# A minibinder against an HNH nuclease domain-containing protein

The binder covered a mostly helical stretch of its target, an HNH nuclease domain-containing protein from Gammaproteobacteria. On this surface, a strip of leucines and isoleucines ran between charged glutamate, lysine and arginine side chains. All structures and outcomes here were computed, and none came from an experiment.

Target sequence: MHFPGRLQSIVLHESNKPQLGEEIEVITKARIGQSLFRKNLHIYWEGCSVTGCLLFSVLKASHIKPWKDSNPKEKVDPNNGLLLSPNLDSLFDGGFISFDSRGAILISPLLSNEDLNSLNINNNMKLKKIPPEIASYLKYHHENIYQGKL

Starting binder sequence: QSAEEIFRESRENFRRQAERFREKYGPKAAEIFLQAMEQAIRMLEAFLNGGDIDDFHFDFDFDEDDFNGNRDFLREMVRYIERYIERVFQ

In the 90-residue starting binder, M43, L44 and F47 of helix 2 gathered around target I32. The following loop ran past target K29, E25 and G21, while helix 3 reached from target L20 to L36. Each variant was built on the best design so far, and its replacements were carried forward only if it improved on that design.

## 1. E64D and L74E

The variant carrying E64D and L74E was predicted to bind more weakly than the starting design. Binder L74, in helix 3, had rested against target L20, whereas loop residue E64 had no steady partner. The variant could not be placed reliably. A carboxylate beside a leucine may have been the problem, though neither replacement was tried alone.

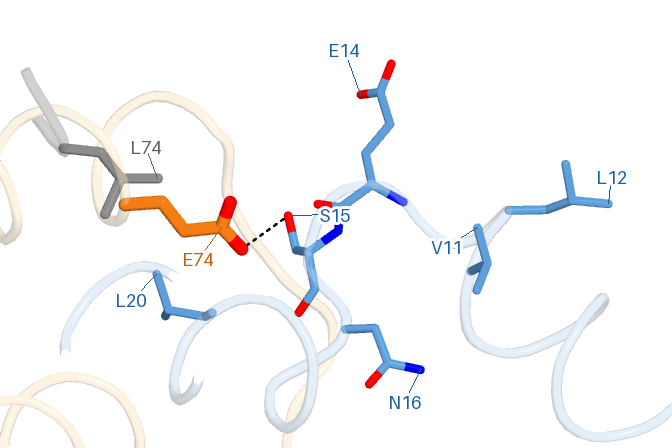
L74E near target L12, N16 and L20, with the old side chain in gray, the new one in orange and target residues in blue. Dashes in these pictures mark polar contacts in a single prediction; a bond that most other predictions lack is treated as absent in the text.

## 2. F47I, F58H, I81V and E82K

Together, F47I, F58H, I81V and E82K were predicted to destabilize the complex severely. Binder F47 had covered target I32 and L36, and loop residue F58 had lain across target I24, E25 and T28. In helix 3, I81 had only grazed the target, while E82 had paired with target R31. No dependable arrangement emerged. Lysine could repel that arginine, and histidine offers a smaller, more polar ring than phenylalanine.

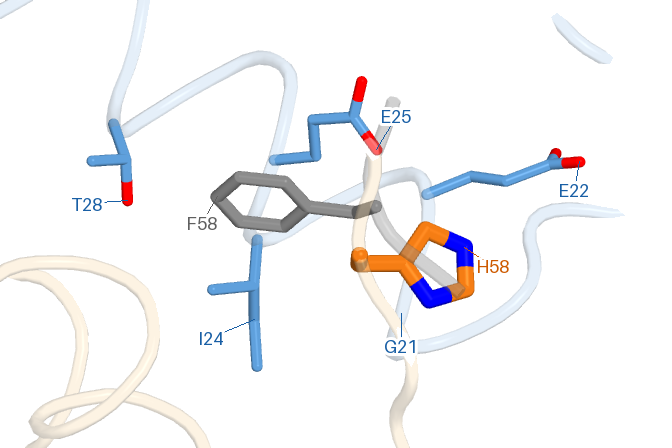
F58H beside target I24, E25 and T28.

## 3. F60L and I85L

F60L with I85L was predicted to diminish binding greatly. The ring of binder F60 had lain over target G21, and I85 in helix 3 had fitted among target T28, R31 and I32. The new binding geometry was uncertain. Both positions stayed hydrophobic, suggesting that shape mattered: glycine, for example, leaves an open patch of backbone that a flat ring can cover.

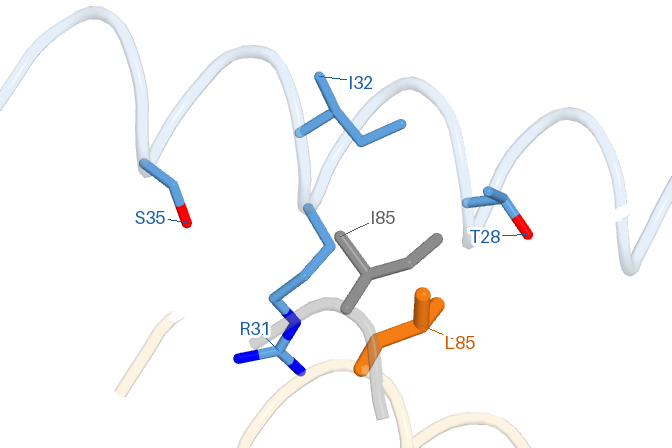
I85L among target T28, R31, I32 and S35.

## 4. M77K and R79S

With M77K and R79S in helix 3, the binder was predicted to bind more weakly. K77 kept methionine's contact with target I24 and added a hydrogen bond to target T28, while position 79 had no steady partner in either form. The binder shifted, bringing its E64 against target Q19 and L20 but separating its M43 from target T28, and its F47 and I53 from target I32. The lost packing may have outweighed the new hydrogen bonds.

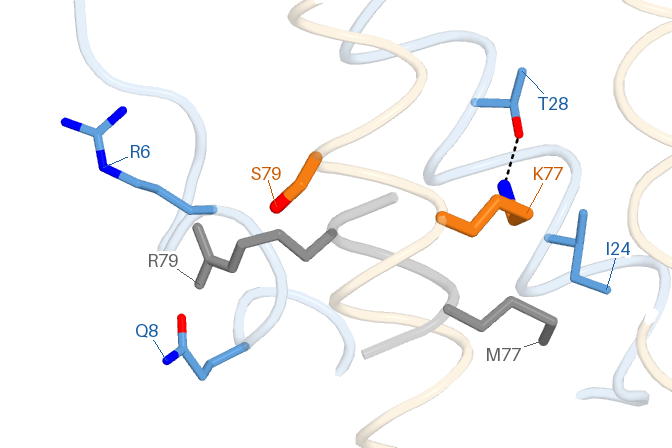
M77K and R79S with target R6, Q8, I24 and T28.

## 5. H57N, F58Y, F60D and R71V

Combining H57N, F58Y, F60D and R71V gave a variant predicted to bind far more weakly. In the binder's loop, H57 and the F58 backbone had hydrogen-bonded to target E25, and F60 had covered target G21. Binder R71 had made no lasting contact. The modelled complex was unreliable, but exchanging a ring for aspartate near a target glutamate plausibly cost packing and added repulsion.

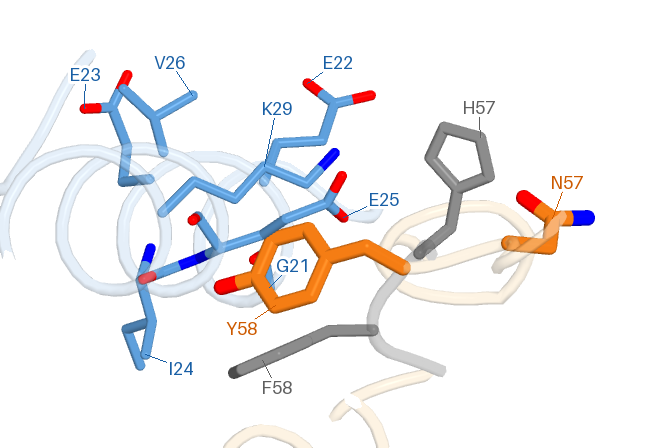
F58Y and H57N laid onto the earlier design's pose, near target I24, E25 and K29.

## 6. F58L and I85L

The pair F58L and I85L was predicted to destabilize the complex greatly. Binder F58 and I85 had each met target T28, from the loop and helix 3 respectively, and their successors could not be located with confidence. Leucine may have covered less surface than the ring, or fitted poorly where isoleucine had sat. Since variant 3 shared I85L, that replacement could account for both results.

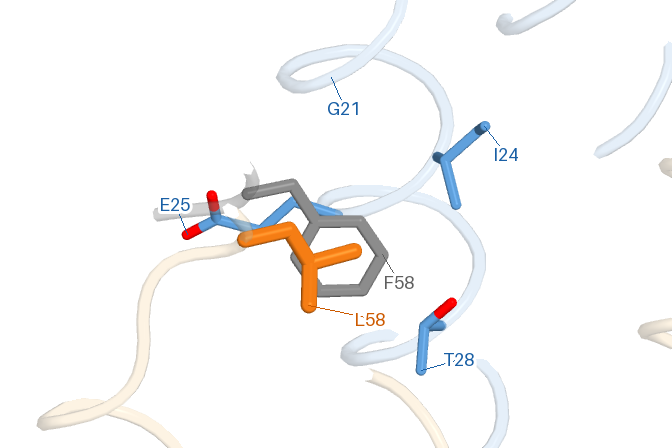
F58L facing target G21, I24, E25 and T28.

## 7. M43E, F58Y, F89Y and Q90I

M43E, F58Y, F89Y and Q90I were predicted to diminish binding sharply. Binder M43 had nestled against target T28, K29 and I32, and F89 against target I32, S35 and L36. The binder's terminal Q90 had no regular partner. No trustworthy placement was found. Burying a charge at position 43 could be costly, as could burying tyrosine hydroxyls at 58 and 89.

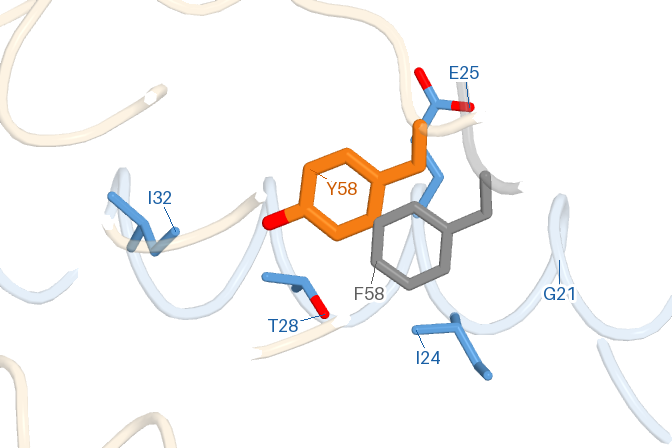
F58Y with target I24, E25, T28 and I32.

## 8. E82Q and E86V

After E82Q and E86V, the design was predicted to bind much more weakly. These helix 3 glutamates had formed salt bridges with target R31, and the variant had no well-defined position on the target. Neither glutamine nor valine carries a charge, so leaving the arginine without an acidic partner was a likely cause.

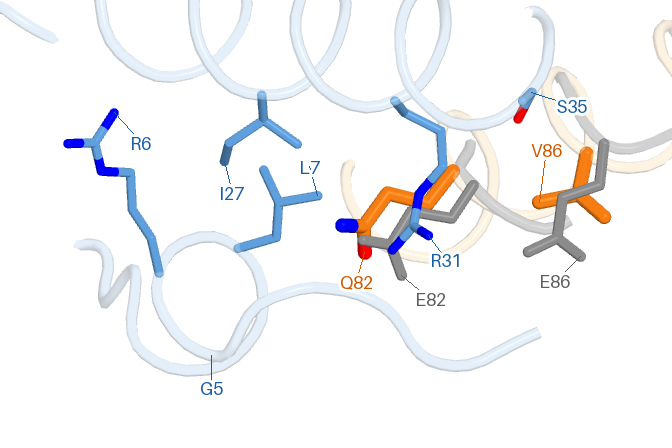
E82Q and E86V around target I27, R31 and S35.

## 9. R71H and F89G

R71H plus F89G was predicted to destabilize the complex strongly. Binder R71 had held no steady contact, but F89, at the end of helix 3, had covered target I32, S35 and L36. Glycine removes that side chain and tends to loosen helices, which made it the likelier cause, although the variant's own contacts were too uncertain to read.

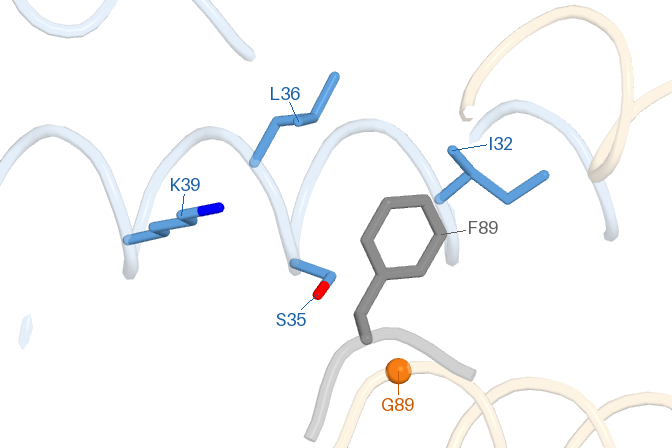
F89G opposite target I32, S35, L36 and K39.

## 10. M43H and F89Y

A binder bearing M43H and F89Y was predicted to bind far more weakly. Its M43 and F89 had approached target I32 from helices 2 and 3. The replacements brought polar groups to this nonpolar patch, and histidine is also less pliable than methionine. Either might have spoiled the fit, and there was no reliable structure to distinguish them.

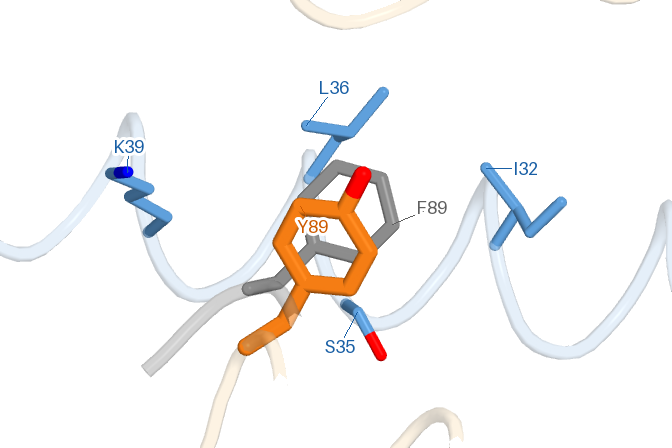
F89Y next to target I32, S35 and L36.

## 11. F56Y and F89W

Introducing F56Y and F89W was predicted to diminish binding substantially. Binder F56 had hydrogen-bonded to target K29 through the backbone, which tyrosine could in principle also do. Tryptophan may have been too bulky for the place of F89 beside target I32 and L36, but the binder's position was left unresolved.

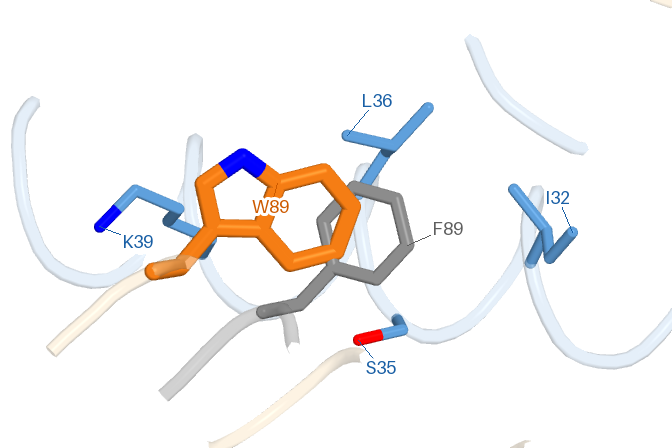
F89W against target I32, S35, L36 and K39.

## 12. F47Y and E86S

F47Y and E86S were jointly predicted to destabilize the complex by a wide margin. The first added a hydroxyl to a helix 2 ring that had touched target I32 and L36. The second removed a helix 3 charge that had paired with target R31. No convincing binding mode remained, and either change could have contributed.

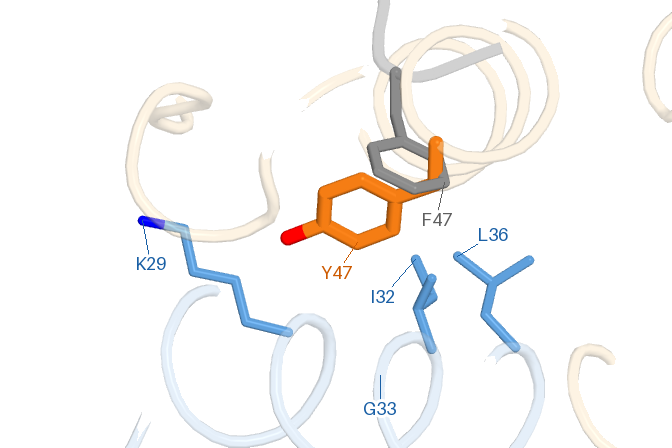
F47Y near target K29, I32, G33 and L36.

## 13. I53Y, F56K, V78W and E82Q

The variant with I53Y, F56K, V78W and E82Q was predicted to bind much more weakly, so the starting design remained the best design so far. Binder I53 had leaned on target K29 and I32, and V78 on target I27. Large rings may have crowded these sites. The variant, which could not be positioned reliably, also put a lysine near target K29 and removed a charge facing target R31.

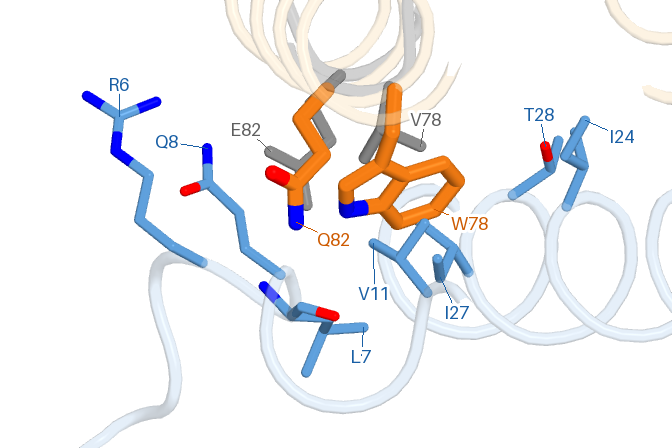
V78W and E82Q superimposed on the earlier design's pose, with target I24, I27 and T28.

## 14. R71Y and I81L

R71Y and I81L, both in helix 3, were predicted to boost binding, and this variant became the best design so far. Binder position 71 had no steady target contact before or after, and L81 brushed target I24 and T28 as lightly as isoleucine had. The contacts did not explain the gain. Leucine's greater preference for helices was one possible contribution.

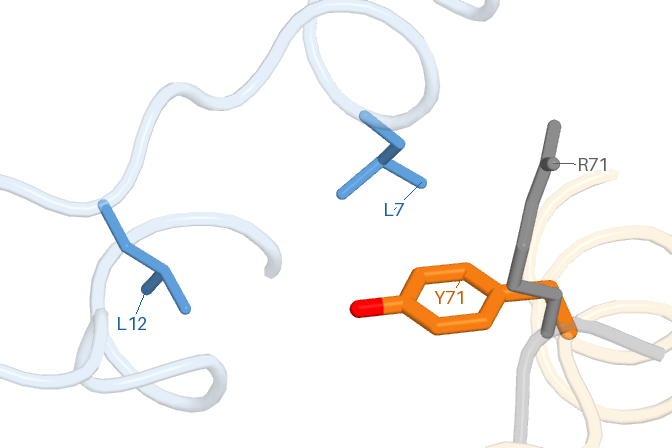
R71Y with target L7 and L12.

## 15. M43L and D54E

Adding M43L and D54E was predicted to stabilize the complex, and both were kept alongside R71Y and I81L. In helix 2, L43 held on to target I32 but gave up methionine's contacts with target T28 and K29. Binder loop position 54 only skimmed target K29 in either form. Leucine may have supplied nonpolar surface with less flexibility to lose on binding, but its effect was not separated from that of D54E.

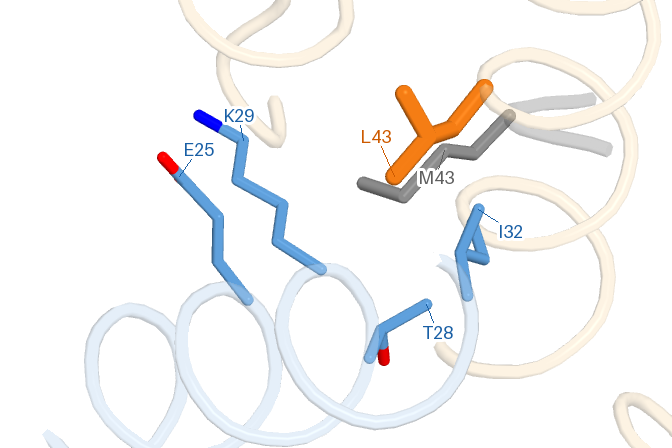
M43L beside target T28, K29 and I32.

## 16. M77E and I85M

Relative to this new best design, M77E and I85M were predicted to diminish binding greatly. In helix 3, E77 lost the contact with target I24, and M85 retained target R31 and I32 but not T28. The binder moved, so that its L43 met target K29 and its L74 met target L20, while hydrogen bonds from its H57 to target E25 and its D61 to the target L20 backbone disappeared. Like lysine earlier, glutamate may have been too polar for position 77.

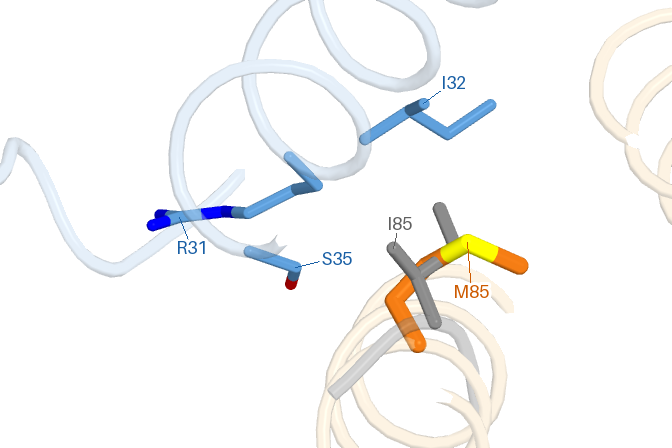
I85M near target R31, I32 and S35, with the old binder laid onto the new pose.

## 17. F62M and F89R

With F62M and F89R, the design was predicted to bind far more weakly. In the best design so far, loop residue F62 had covered target L20, G21 and I24 and shared a backbone hydrogen bond with L20. The variant's placement was doubtful. Methionine lacks a flat face, and arginine at 89 would bring a charge beside target I32 and L36, so both ends of the interface may have suffered.

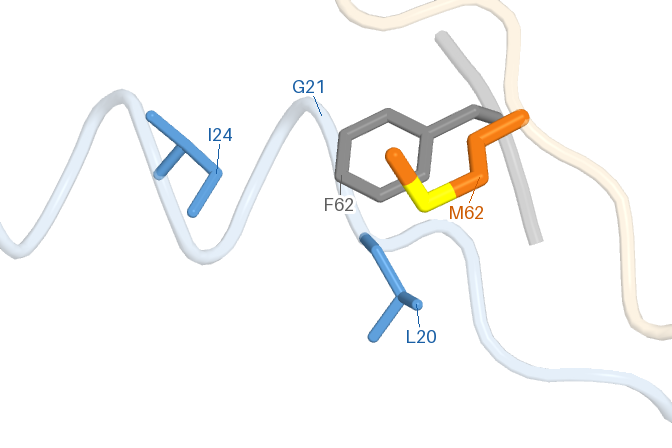
F62M overlaid on the earlier design's pose, with target L20, G21 and I24.

## 18. D65E and E86M

D65E together with E86M was predicted to destabilize the complex severely. Binder D65, in the loop, had formed a salt bridge with target K17, as E86 had with target R31. The new contacts could not be established. D65E kept its charge but extended its reach, whereas E86M removed the charge, as earlier unfavorable variants at that position had done.

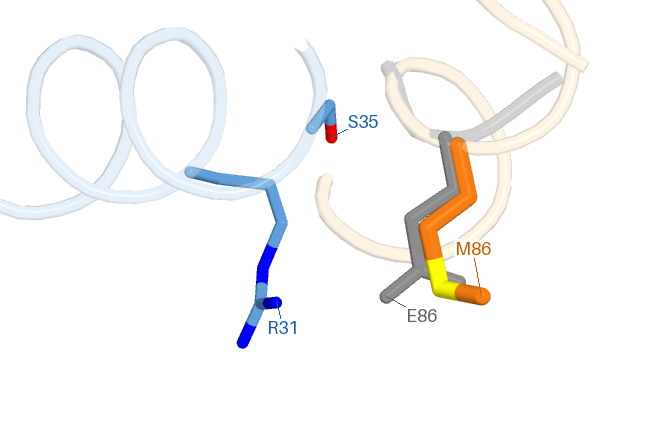
E86M set onto the earlier design's pose, beside target R31 and S35.

## 19. I32L, A36V, F47I and E82D

The binder with I32L, A36V, F47I and E82D was predicted to bind more tightly, and all four were kept. In helix 2, binder L32 now grazed target L20, and V36 settled against target I24, which alanine had hardly reached. Binder I47 touched target I32 and L36 only lightly. In helix 3, D82 preserved the salt bridge to target R31 but let go of target I27.

The binder also shifted. Its D52 paired with target K73, its L43 reached target K29, and its F60 took over from F58 at target I24. Hydrogen bonds from binder I53 to target K29 and binder H57 to target E25 were lost. Fuller packing around target I24 may have helped, though no single replacement could be credited.

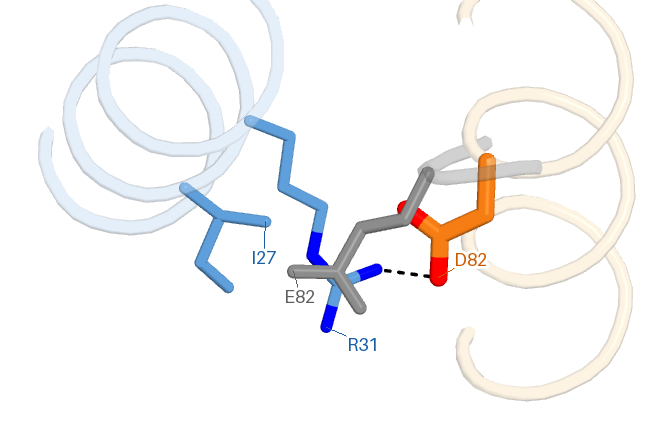
E82D with target I27 and R31.

## The resulting design and what the target favors

Variant 19 was the best design overall and was predicted to bind far more tightly than the start. It carried I32L, A36V, M43L, F47I, D54E, R71Y, I81L and E82D.

Final binder sequence: QSAEEIFRESRENFRRQAERFREKYGPKAAELFLQVMEQAIRLLEAILNGGDIEDFHFDFDFDEDDFNGNYDFLREMVRYLDRYIERVFQ

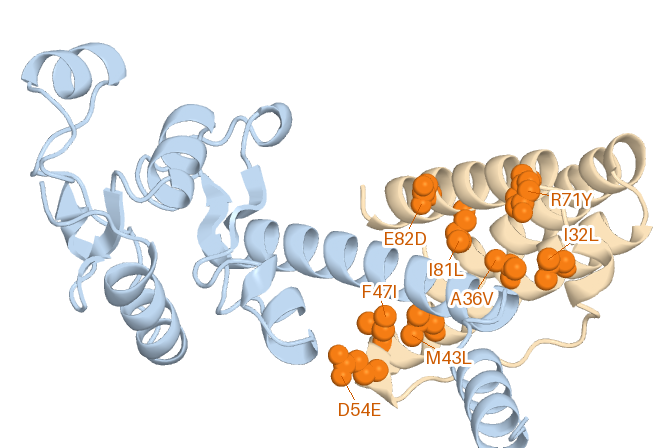
The whole final complex, with the target in pale blue, the binder in pale orange and side chains that differ from the start as orange spheres.

The predictions favored nonpolar cover along the target helix. Binder L43, L44, I53, I85 and F89 surrounded target I32, binder V36, F60 and M77 met target I24, and binder L81 met target T28. Binder F62 and L74 covered target L20, while the loop's F56 and F58 made backbone hydrogen bonds to target K29 and E25. Every improved design retained phenylalanine at 58, 60, 62 and 89 and isoleucine at 85, whereas 43, 47 and 81 accepted other hydrophobic side chains.

At the edges, the predictions favored acidic partners for the target's basic residues: glutamate or aspartate at binder position 82 for target R31, and binder D52 for target K73. They also favored keeping binder E86, although its salt bridge was not among the final contacts.

Because replacements always came in groups, the cautions are inferences. The predictions disfavored variants that put charges at binder positions 43, 60, 74, 77 or 89, altered the rings at 58 or 89, or removed the negative charge facing target R31.